The target is DNA-directed RNA polymerases I and III subunit RPAC2, from Neoptera.

Target sequence: MGRLAEIAGDAATGDKSRTFVFQDEGHTLGNVLRSVISQYPDVQFCGYTVPHPSEAKMHFRIQMKRGRAVDALRQGLEDVEKLCDHTTKTFTRAWESYKQSTSVE

Starting nanobody, numbered sequentially rather than by an antibody scheme: QGQLVESGGGLVQPGGSLRLSCADAGSLFVIYPMAWYRQAPGKERELVARITTDGDTNYADFVKGRFTISRDNAKSTLYLQMNSLKPEDTAMYYCAREYSSGRTLPPYWGQGTRVTVSA

Computed backbone of the complex, before any changes:
């Protein structure tokens, strides 16, 4: 099943600006992905919408100062994965520390 | 945003030491490999050292144990300890945030800090 589609950019922006349509995604992916990609220095604008909540589609727009929008998207998805991995490790360390401190009592 | 601000450069005699710092204003420092690059006047920018998120390091051949890259994730800060400095180390030194292997986005770096090593 194709879960990602791309809407062509306009002629003036070429590959620098694109809107992507994610199937079966919503605010959870949209918000975290926007938060990560917005921090890239070469990104001019990044935002998302959920036009029809009942259709489970998310429209994600990237406009670059320089470089290709698709490259920013690929990096953003990779960085979201890394962020989740880091968060999991941080939580695990804190949980183990808490269990040790409470098991003494 | 994601600004990188280098500091710690200066004028030093051959054999001297400097410690460079790079503050990453971005919120996701802990997920990025980081590097130091340098560029002497009229020359191309070249890698000095890399450090992964797990702390693994890689150095350019010319470093030969004189420099040490390190990171402090709690302070979102990258360091380069430079010892036994030589005149050929004179350059602008840039902190760089590295994404994937360069296939998605190019490295991002700051404005640099100048290191001058003169007799």
């Amino acid at each position: 099943m194709g879960r990602l589609a791309e809407i062509a950019g306009d002629a003036a922006t070429g590959d620098k600006s694109r809107t992507f349509v994610f199937q079966d995604e919503g605010h959870t992916l949209g918000n975290v992905l926007r938060s990560v990609i917005s921090q890239y220095p070469d990104v001019q604008f990044c935002g998302y919408t959920v036009p029809h909540p009942s259709e489970a589609k998310m429209h994600f727009r990237i406009q670059m100062k320089r470089g290709r929008a698709v490259d920013a998207l690929r990096q953003g998805l990779e960085d979201v994965e890394k962020l989740c991995d880091h968060t999991t490790k941080t939580f695990t360390r804190a949980w183990e520390s808490y269990k040790q401190s409470t098991s003494v009592e | 945003q994601g600004q990188l601000v280098e500091s710690g450069g200066g004028l030093v005699q051959p054999g001297g030491s400097l410690r460079l710092s790079c503050a990453d204003a971005g919120s996701l420092f802990v997920i990025y490999p980081m590097a130091w690059y340098r560029q002497a006047p009229g020359k191309e920018r070249e890698l000095v050292a890399r450090i992964t998120t797990d702390g693994d390091t890689n150095y350019a051949d010319f470093v030969k144990g004189r420099f040490t890259i390190s990171r402090d994730n709690a302070k979102s800060t990258l360091y380069l300890q430079m010892n036994s400095l030589k005149p050929e180390d004179t350059a602008m030194y840039y902190c760089a945030r590295e994404y994937s292997s360069g296939r998605t986005l190019p490295p991002y770096w700051g404005q640099g800090t100048r290191v001058t090593v003169s007799a």

All structures and binding outcomes here are predictions, with no laboratory measurements behind them.

Q: What does S100N, in the nanobody's CDR3 loop, do to predicted binding?

A: It is essentially unchanged, and the starting design stays. Binder S100 hydrogen-bonds to target Q75 and E78, whereas asparagine only grazes target K82. Losing those bonds costs little, perhaps because water can satisfy the same polar groups.

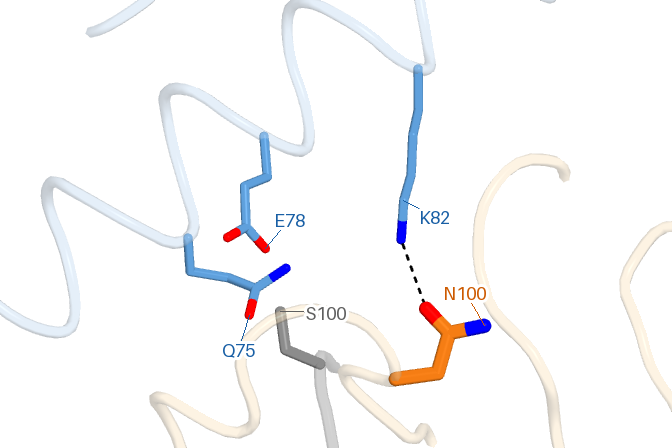
S100N with target Q75, E78 and K82, showing the old side chain in gray, the new one in orange and the target's residues in blue. Dashes in these pictures mark polar contacts in a single prediction; a bond that most other predictions lack is treated as absent in the text.

Q: How does G26H/R103T, spanning CDR1 and CDR3, fare?

A: It is predicted to bind worse and is dropped. Binder G26 and R103 only brush target Q39 and D71, respectively, yet the variant cannot be placed reliably on the target. Glycine's backbone freedom or arginine's charge near an aspartate may matter, but this trial cannot separate them.

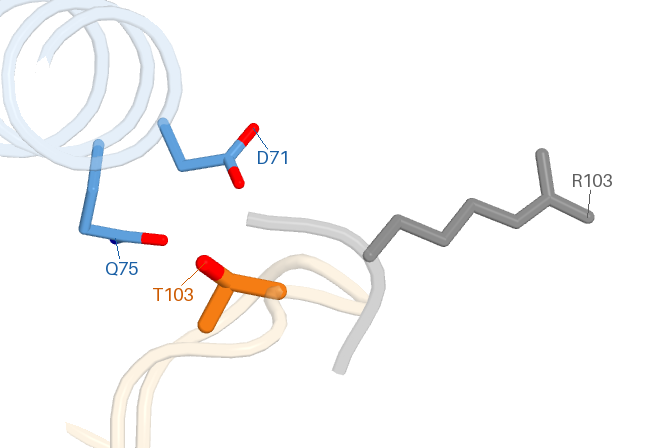
R103T beside target D71 and Q75.

Q: What is the effect of Y99S in CDR3?

A: Predicted binding is about the same, so tyrosine stays. Its ring rests against target Y40 and Q75, while serine finds no lasting partner. Elsewhere, binder L28 trades target L83 for Y40, and binder S100 shifts its hydrogen bonding from target Q75 and E78 to K82. This rearrangement may offset the missing ring.

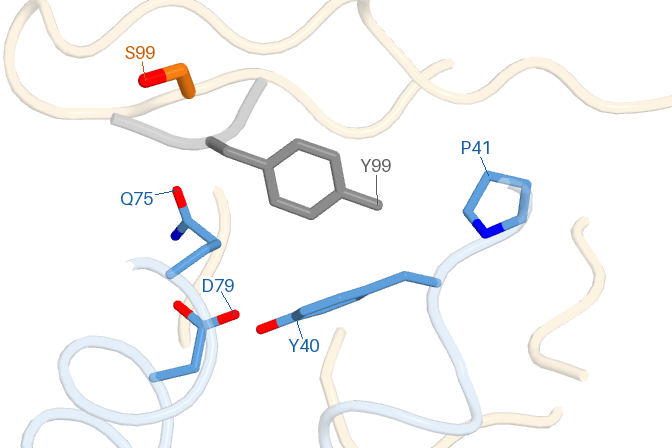
Y99S with target Y40, P41, Q75 and D79.

Q: How does V30S, in CDR1, compare with the starting design?

A: It is a poorer predicted binder and is set aside. Valine lies against target H86, and with serine no dependable binding arrangement emerges. A small polar side chain probably offers the histidine ring too little surface.

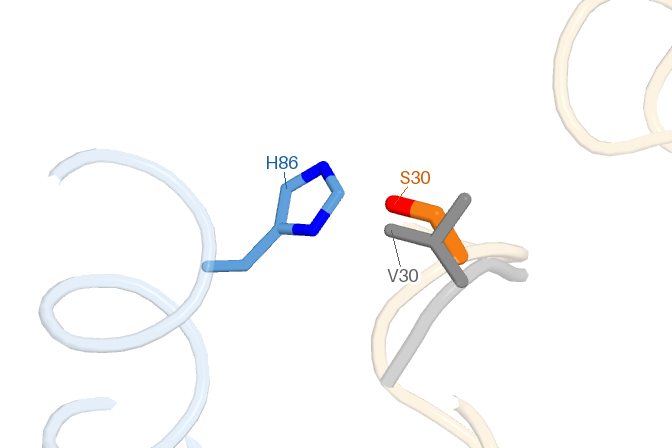
V30S beside target H86.

Q: What happens with Y99D/S100K, at adjacent CDR3 positions?

A: The predicted effect is negative, and neither change is kept. Charges replace a ring that contacts target Y40 and Q75 and a hydroxyl bonded to target Q75 and E78, and the binder's placement becomes uncertain. Each position tolerates a neutral replacement, so charge is a plausible cause, though so is altering both at once.

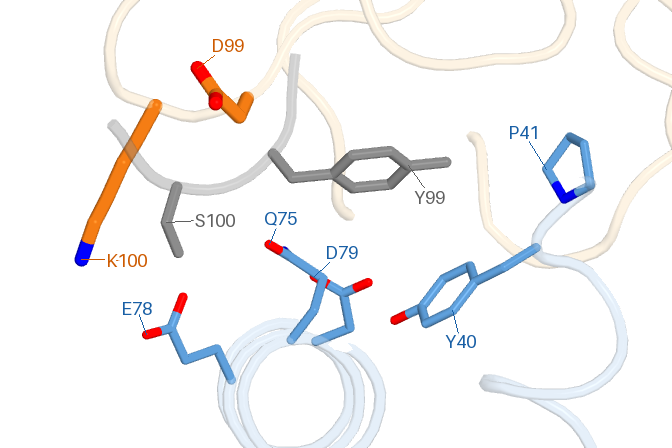
Y99D/S100K with target Y40, P41, Q75, E78 and D79.

Q: What does S101H/L105I, also in CDR3, do?

A: Predicted binding is improved, making this the best design so far. Binder S101 has no consistent partner, but histidine reaches target E78 with a hydrogen bond. At binder position 105, leucine touches target Y40, D71 and Q75, while isoleucine, branched nearer the backbone, meets Y40, P41, A72 and Q75.

Binder Y99 and P106 also gain contact with target P41, and framework Q3 bonds to the backbone of target Q39. Binder S100 and T104 lose their hydrogen bonds to the target. The loop may sit better overall, but neither change can be credited alone.

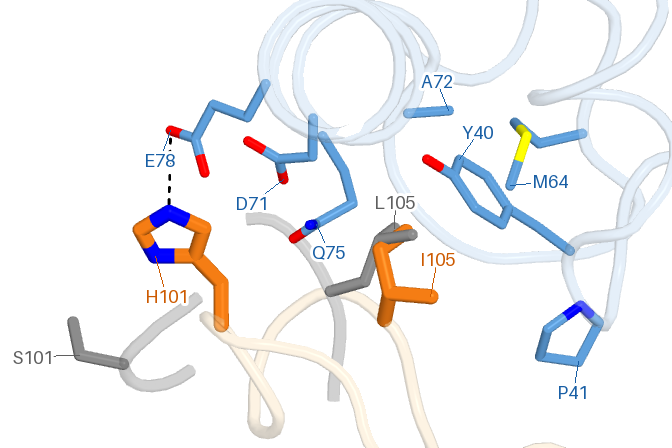
S101H/L105I with target Y40, P41, D71, A72, Q75 and E78.

Q: How does I31T, in CDR1, affect this design?

A: The variant is predicted to bind more weakly, so isoleucine stays. It spans target D79, K82 and L83, whereas the smaller, more polar threonine reaches only K82. Binder S100 regains its bonds to target Q75 and E78, and binder H101 meets target R74, but these apparently cannot make up for the lost nonpolar contact along the helix.

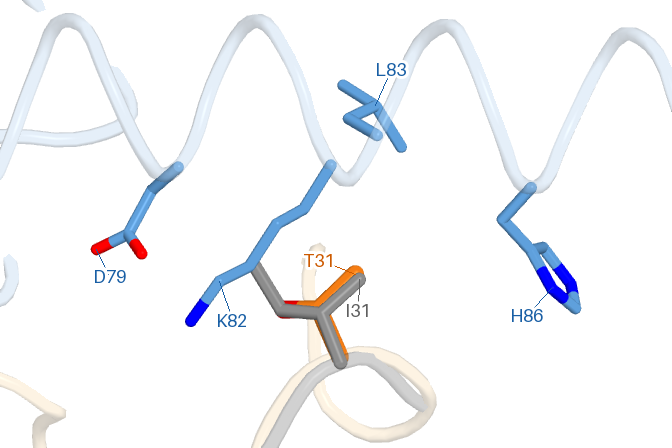
I31T with target D79, K82, L83 and H86.

Q: What follows from V30H in CDR1?

A: It is a better predicted binder and is carried forward. Like valine, histidine leans on target H86, possibly with a more favorable fit between two rings. Binder S100 recovers its bonds to target Q75 and E78, binder H101 gains target R74, and binder I31 loses target L83. The same gains accompany I31T, so they are no guarantee of improvement.

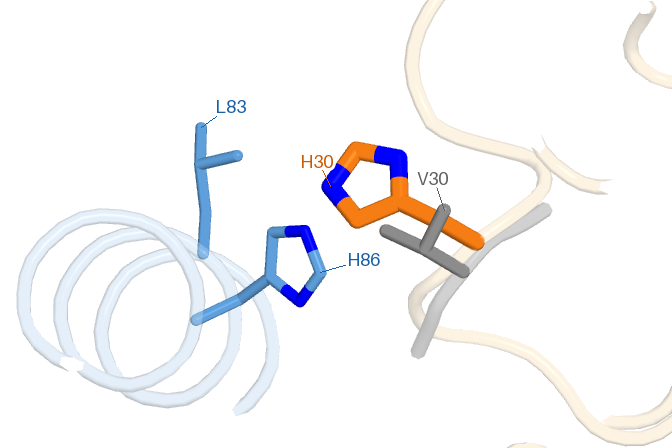
V30H beside target L83 and H86.

Q: How does the CDR3 pair Y99W/I105L fare?

A: It is predicted to bind far worse and is discarded. Binder Y99 contacts target Y40, P41 and Q75, and binder I105 contacts target P41, D71, A72 and Q75; the variant has no trustworthy docked structure. Tryptophan may crowd this shared patch, and restoring leucine may undo a useful fit. Their separate effects are unknown.

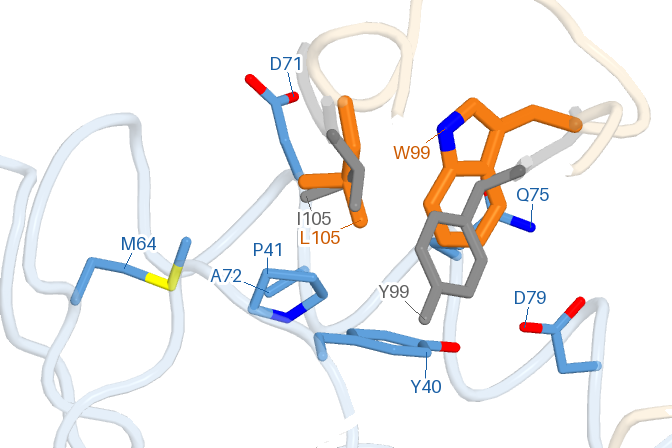
Y99W/I105L with target Y40, P41, D71, A72 and Q75.

Q: What does L28Y do in CDR1?

A: The predicted effect is positive, and this becomes the best design so far. Leucine touches target V36 and L83. Tyrosine keeps both, extends to target S35 and Q39, and hydrogen-bonds to S35, while binder I31 regains target L83. The broad ring seems well suited to a patch where nonpolar side chains from two helical stretches meet.

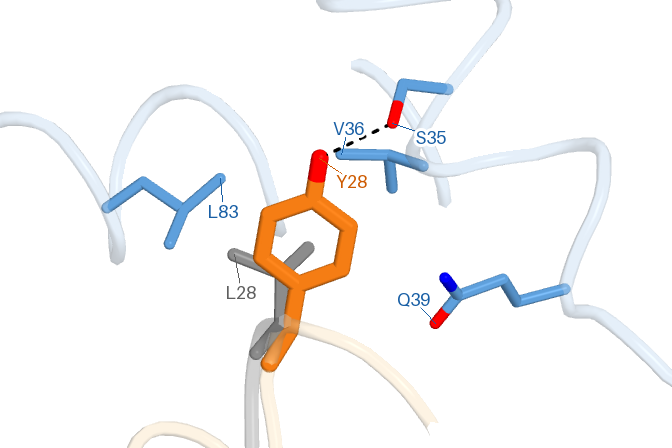
L28Y with target S35, V36, Q39 and L83.

Q: What is the effect of T104K in CDR3?

A: Predicted binding is about unchanged, and threonine is retained. Both side chains contact target D71, but lysine also brings its positive charge near target R68. Any attraction to the aspartate may be cancelled by repulsion from the arginine.

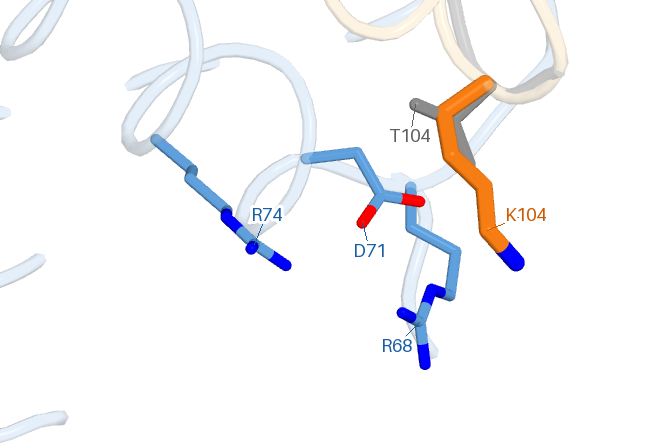
T104K with target R68, D71 and R74.

Q: How does Y28F, in CDR1, compare with the best design so far?

A: It is predicted to bind about equally well, and tyrosine stays. Phenylalanine lacks the hydroxyl that bonds to target S35 but still covers target S35, V36, Q39 and L83. This suggests that the gain over leucine comes mainly from the aromatic ring.

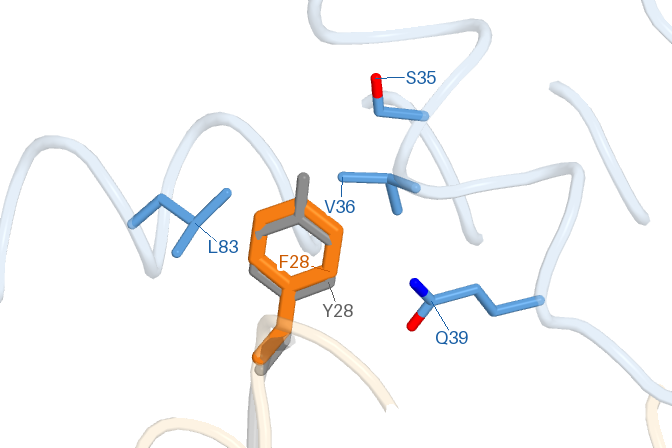
Y28F with target S35, V36, Q39 and L83.

Q: What happens with Y28L/H101S, which restores starting residues in CDR1 and CDR3?

A: Predicted binding is reduced, and the pair is rejected. Leucine keeps target V36 and L83 but gives up S35 and Q39. Binder H101 nestles against target R74, Q75 and E78, bonding to R74 and E78 and making a backbone hydrogen bond with Q75; serine merely skims Q75 and E78. New contacts from binder S100 to target K82 and binder I105 to target Y40 do not compensate. Reversing L28Y could explain the decline by itself, so the histidine's share remains uncertain.

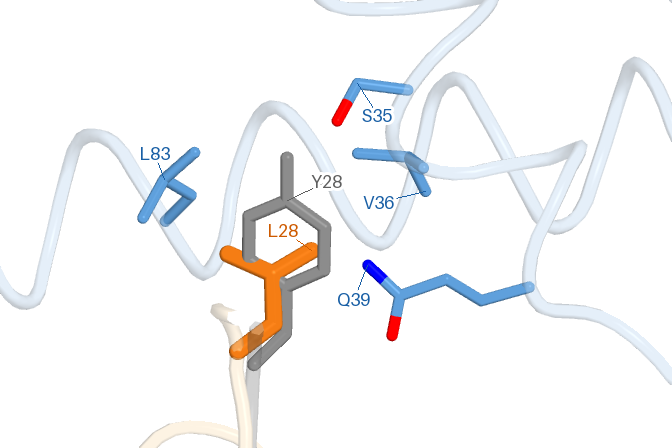
Y28L with target S35, V36, Q39 and L83.

Q: What does I31R do in CDR1?

A: It is a much poorer predicted binder and is not kept. Isoleucine fits against target D79, K82 and L83, while the arginine variant yields no reliable complex. Although D79 might offer a salt bridge, a long cationic side chain probably sits badly beside K82 and the nonpolar L83.

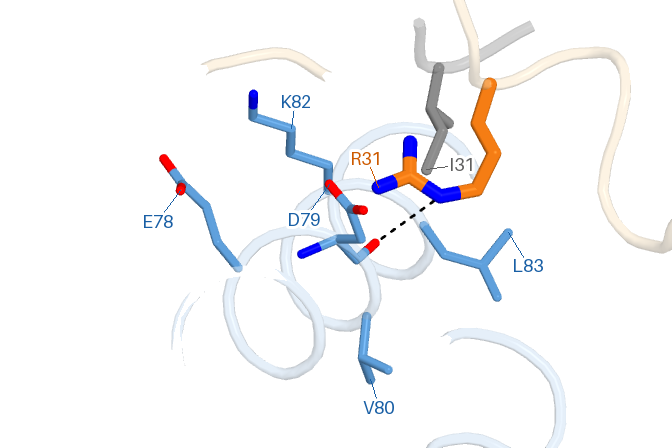
I31R with target E78, D79, V80, K82 and L83.

Q: How does H30L, in CDR1, turn out?

A: It is predicted to bind more weakly, so histidine remains. Leucine still touches target H86, but the backbone hydrogen bond between binder S27 and target Q39 disappears. The local contact does not explain the difference; histidine's flat, polar ring may suit H86 or position the loop better than an aliphatic group.

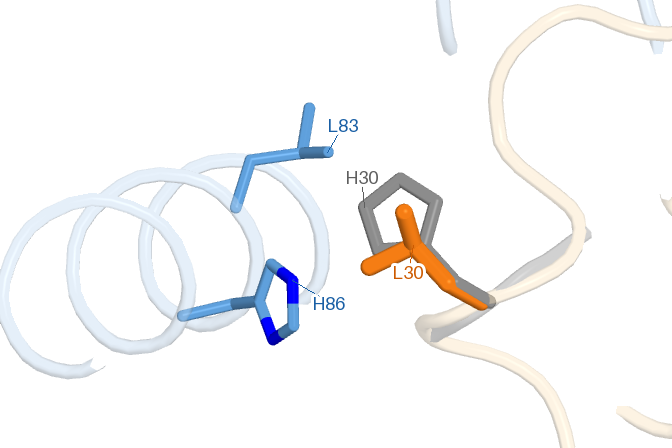
H30L beside target L83 and H86.

Q: What is the effect of I31K in CDR1?

A: Predicted binding is sharply reduced, and the change is dropped. In place of isoleucine's contacts with target D79, K82 and L83, there is no well-defined interface to inspect. As with arginine, the likely difficulty is putting a positive charge where a nonpolar group fits, next to the target's own lysine.

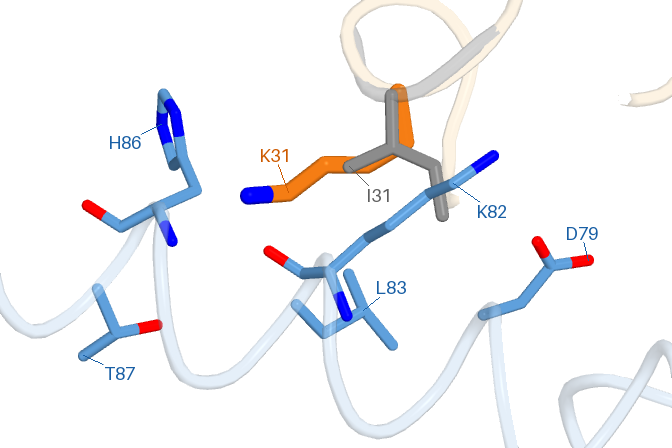
I31K, overlaid on the earlier design's pose, with target D79, K82, L83, H86 and T87.

Q: What does I31W do at the same position?

A: The predicted effect is strongly negative, and isoleucine stays. Tryptophan is uncharged and largely hydrophobic, yet the variant has no convincing placement against target D79, K82 and L83. Taken with threonine, arginine and lysine, this suggests that the site selects for size and shape as well as nonpolar character.

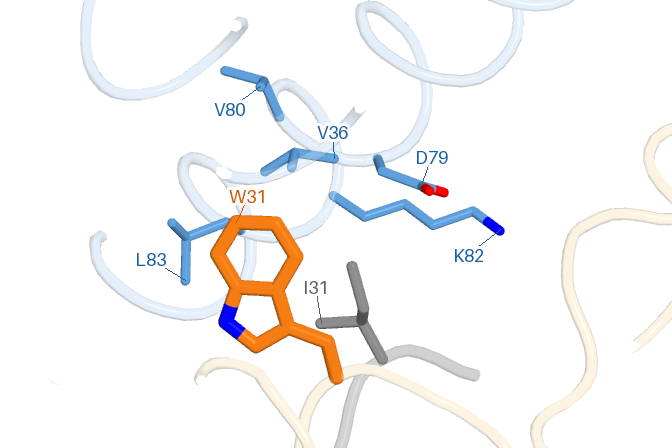
I31W with target V36, D79, V80, K82 and L83.

Q: How does T104Y, in CDR3, fare?

A: Predicted binding is much the same, so the change is not adopted. Threonine contacts target D71, and tyrosine adds target R74 and Q75, while binder I105 picks up target Y40. However, binder H101 no longer lies against R74 and Q75 and loses the backbone bond with Q75. The two rings may be competing for the same surface.

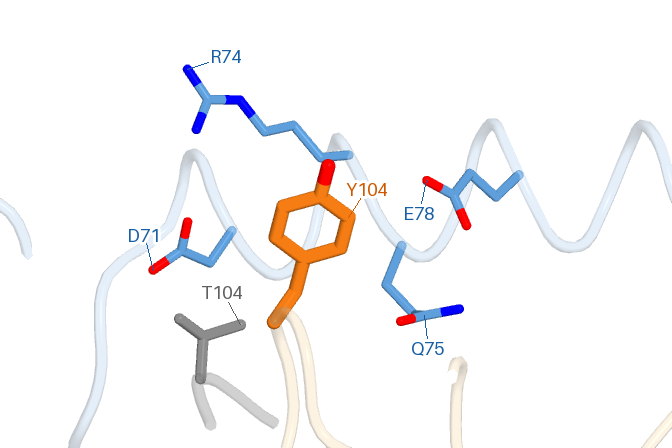
T104Y with target D71, R74, Q75 and E78.

The best design overall carries L28Y/V30H/S101H/L105I and is predicted to bind far better than the start, with a confidently modelled interface.

Final sequence: QGQLVESGGGLVQPGGSLRLSCADAGSYFHIYPMAWYRQAPGKERELVARITTDGDTNYADFVKGRFTISRDNAKSTLYLQMNSLKPEDTAMYYCAREYSHGRTIPPYWGQGTRVTVSA

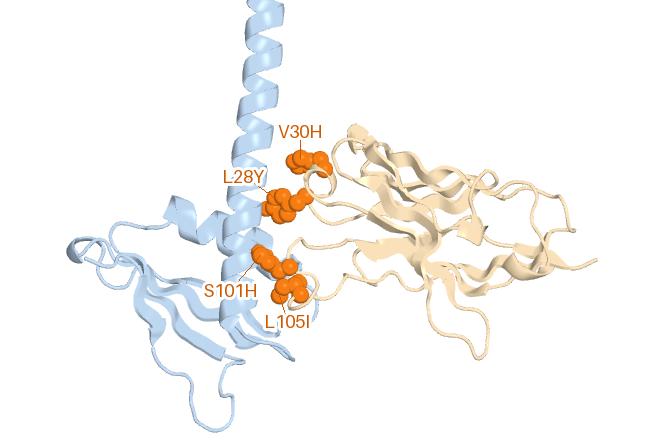
The whole final complex, with the target in pale blue, the binder in pale orange and the side chains that differ from the start as orange spheres.

Against this largely helical site, the predictions favor side chains whose shapes match the surface. In CDR1, that means an aromatic ring at position 28, tyrosine or phenylalanine, over target S35, V36, Q39 and L83; histidine at 30 against target H86; and isoleucine at 31 against target D79, K82 and L83. Hydrogen bonds from binder Q3 and S27 to target Q39, and from binder Y32 to target D79, surround these contacts, though no trial changes those residues.

In CDR3, the predictions favor H101 and I105 together, the histidine bonding to target R74 and E78 and the isoleucine covering target P41, D71, A72 and Q75. Binder Y99, P106 and Y108 also gather around target P41. Binder positions 99, 100 and 104 tolerate the single changes tried but gain nothing from them.

The predictions argue most clearly against a polar, positively charged or oversized residue at binder position 31, and also against serine or leucine at 30. They disfavor G26H/R103T, Y99D/S100K and especially Y99W/I105L, each judged only as a pair.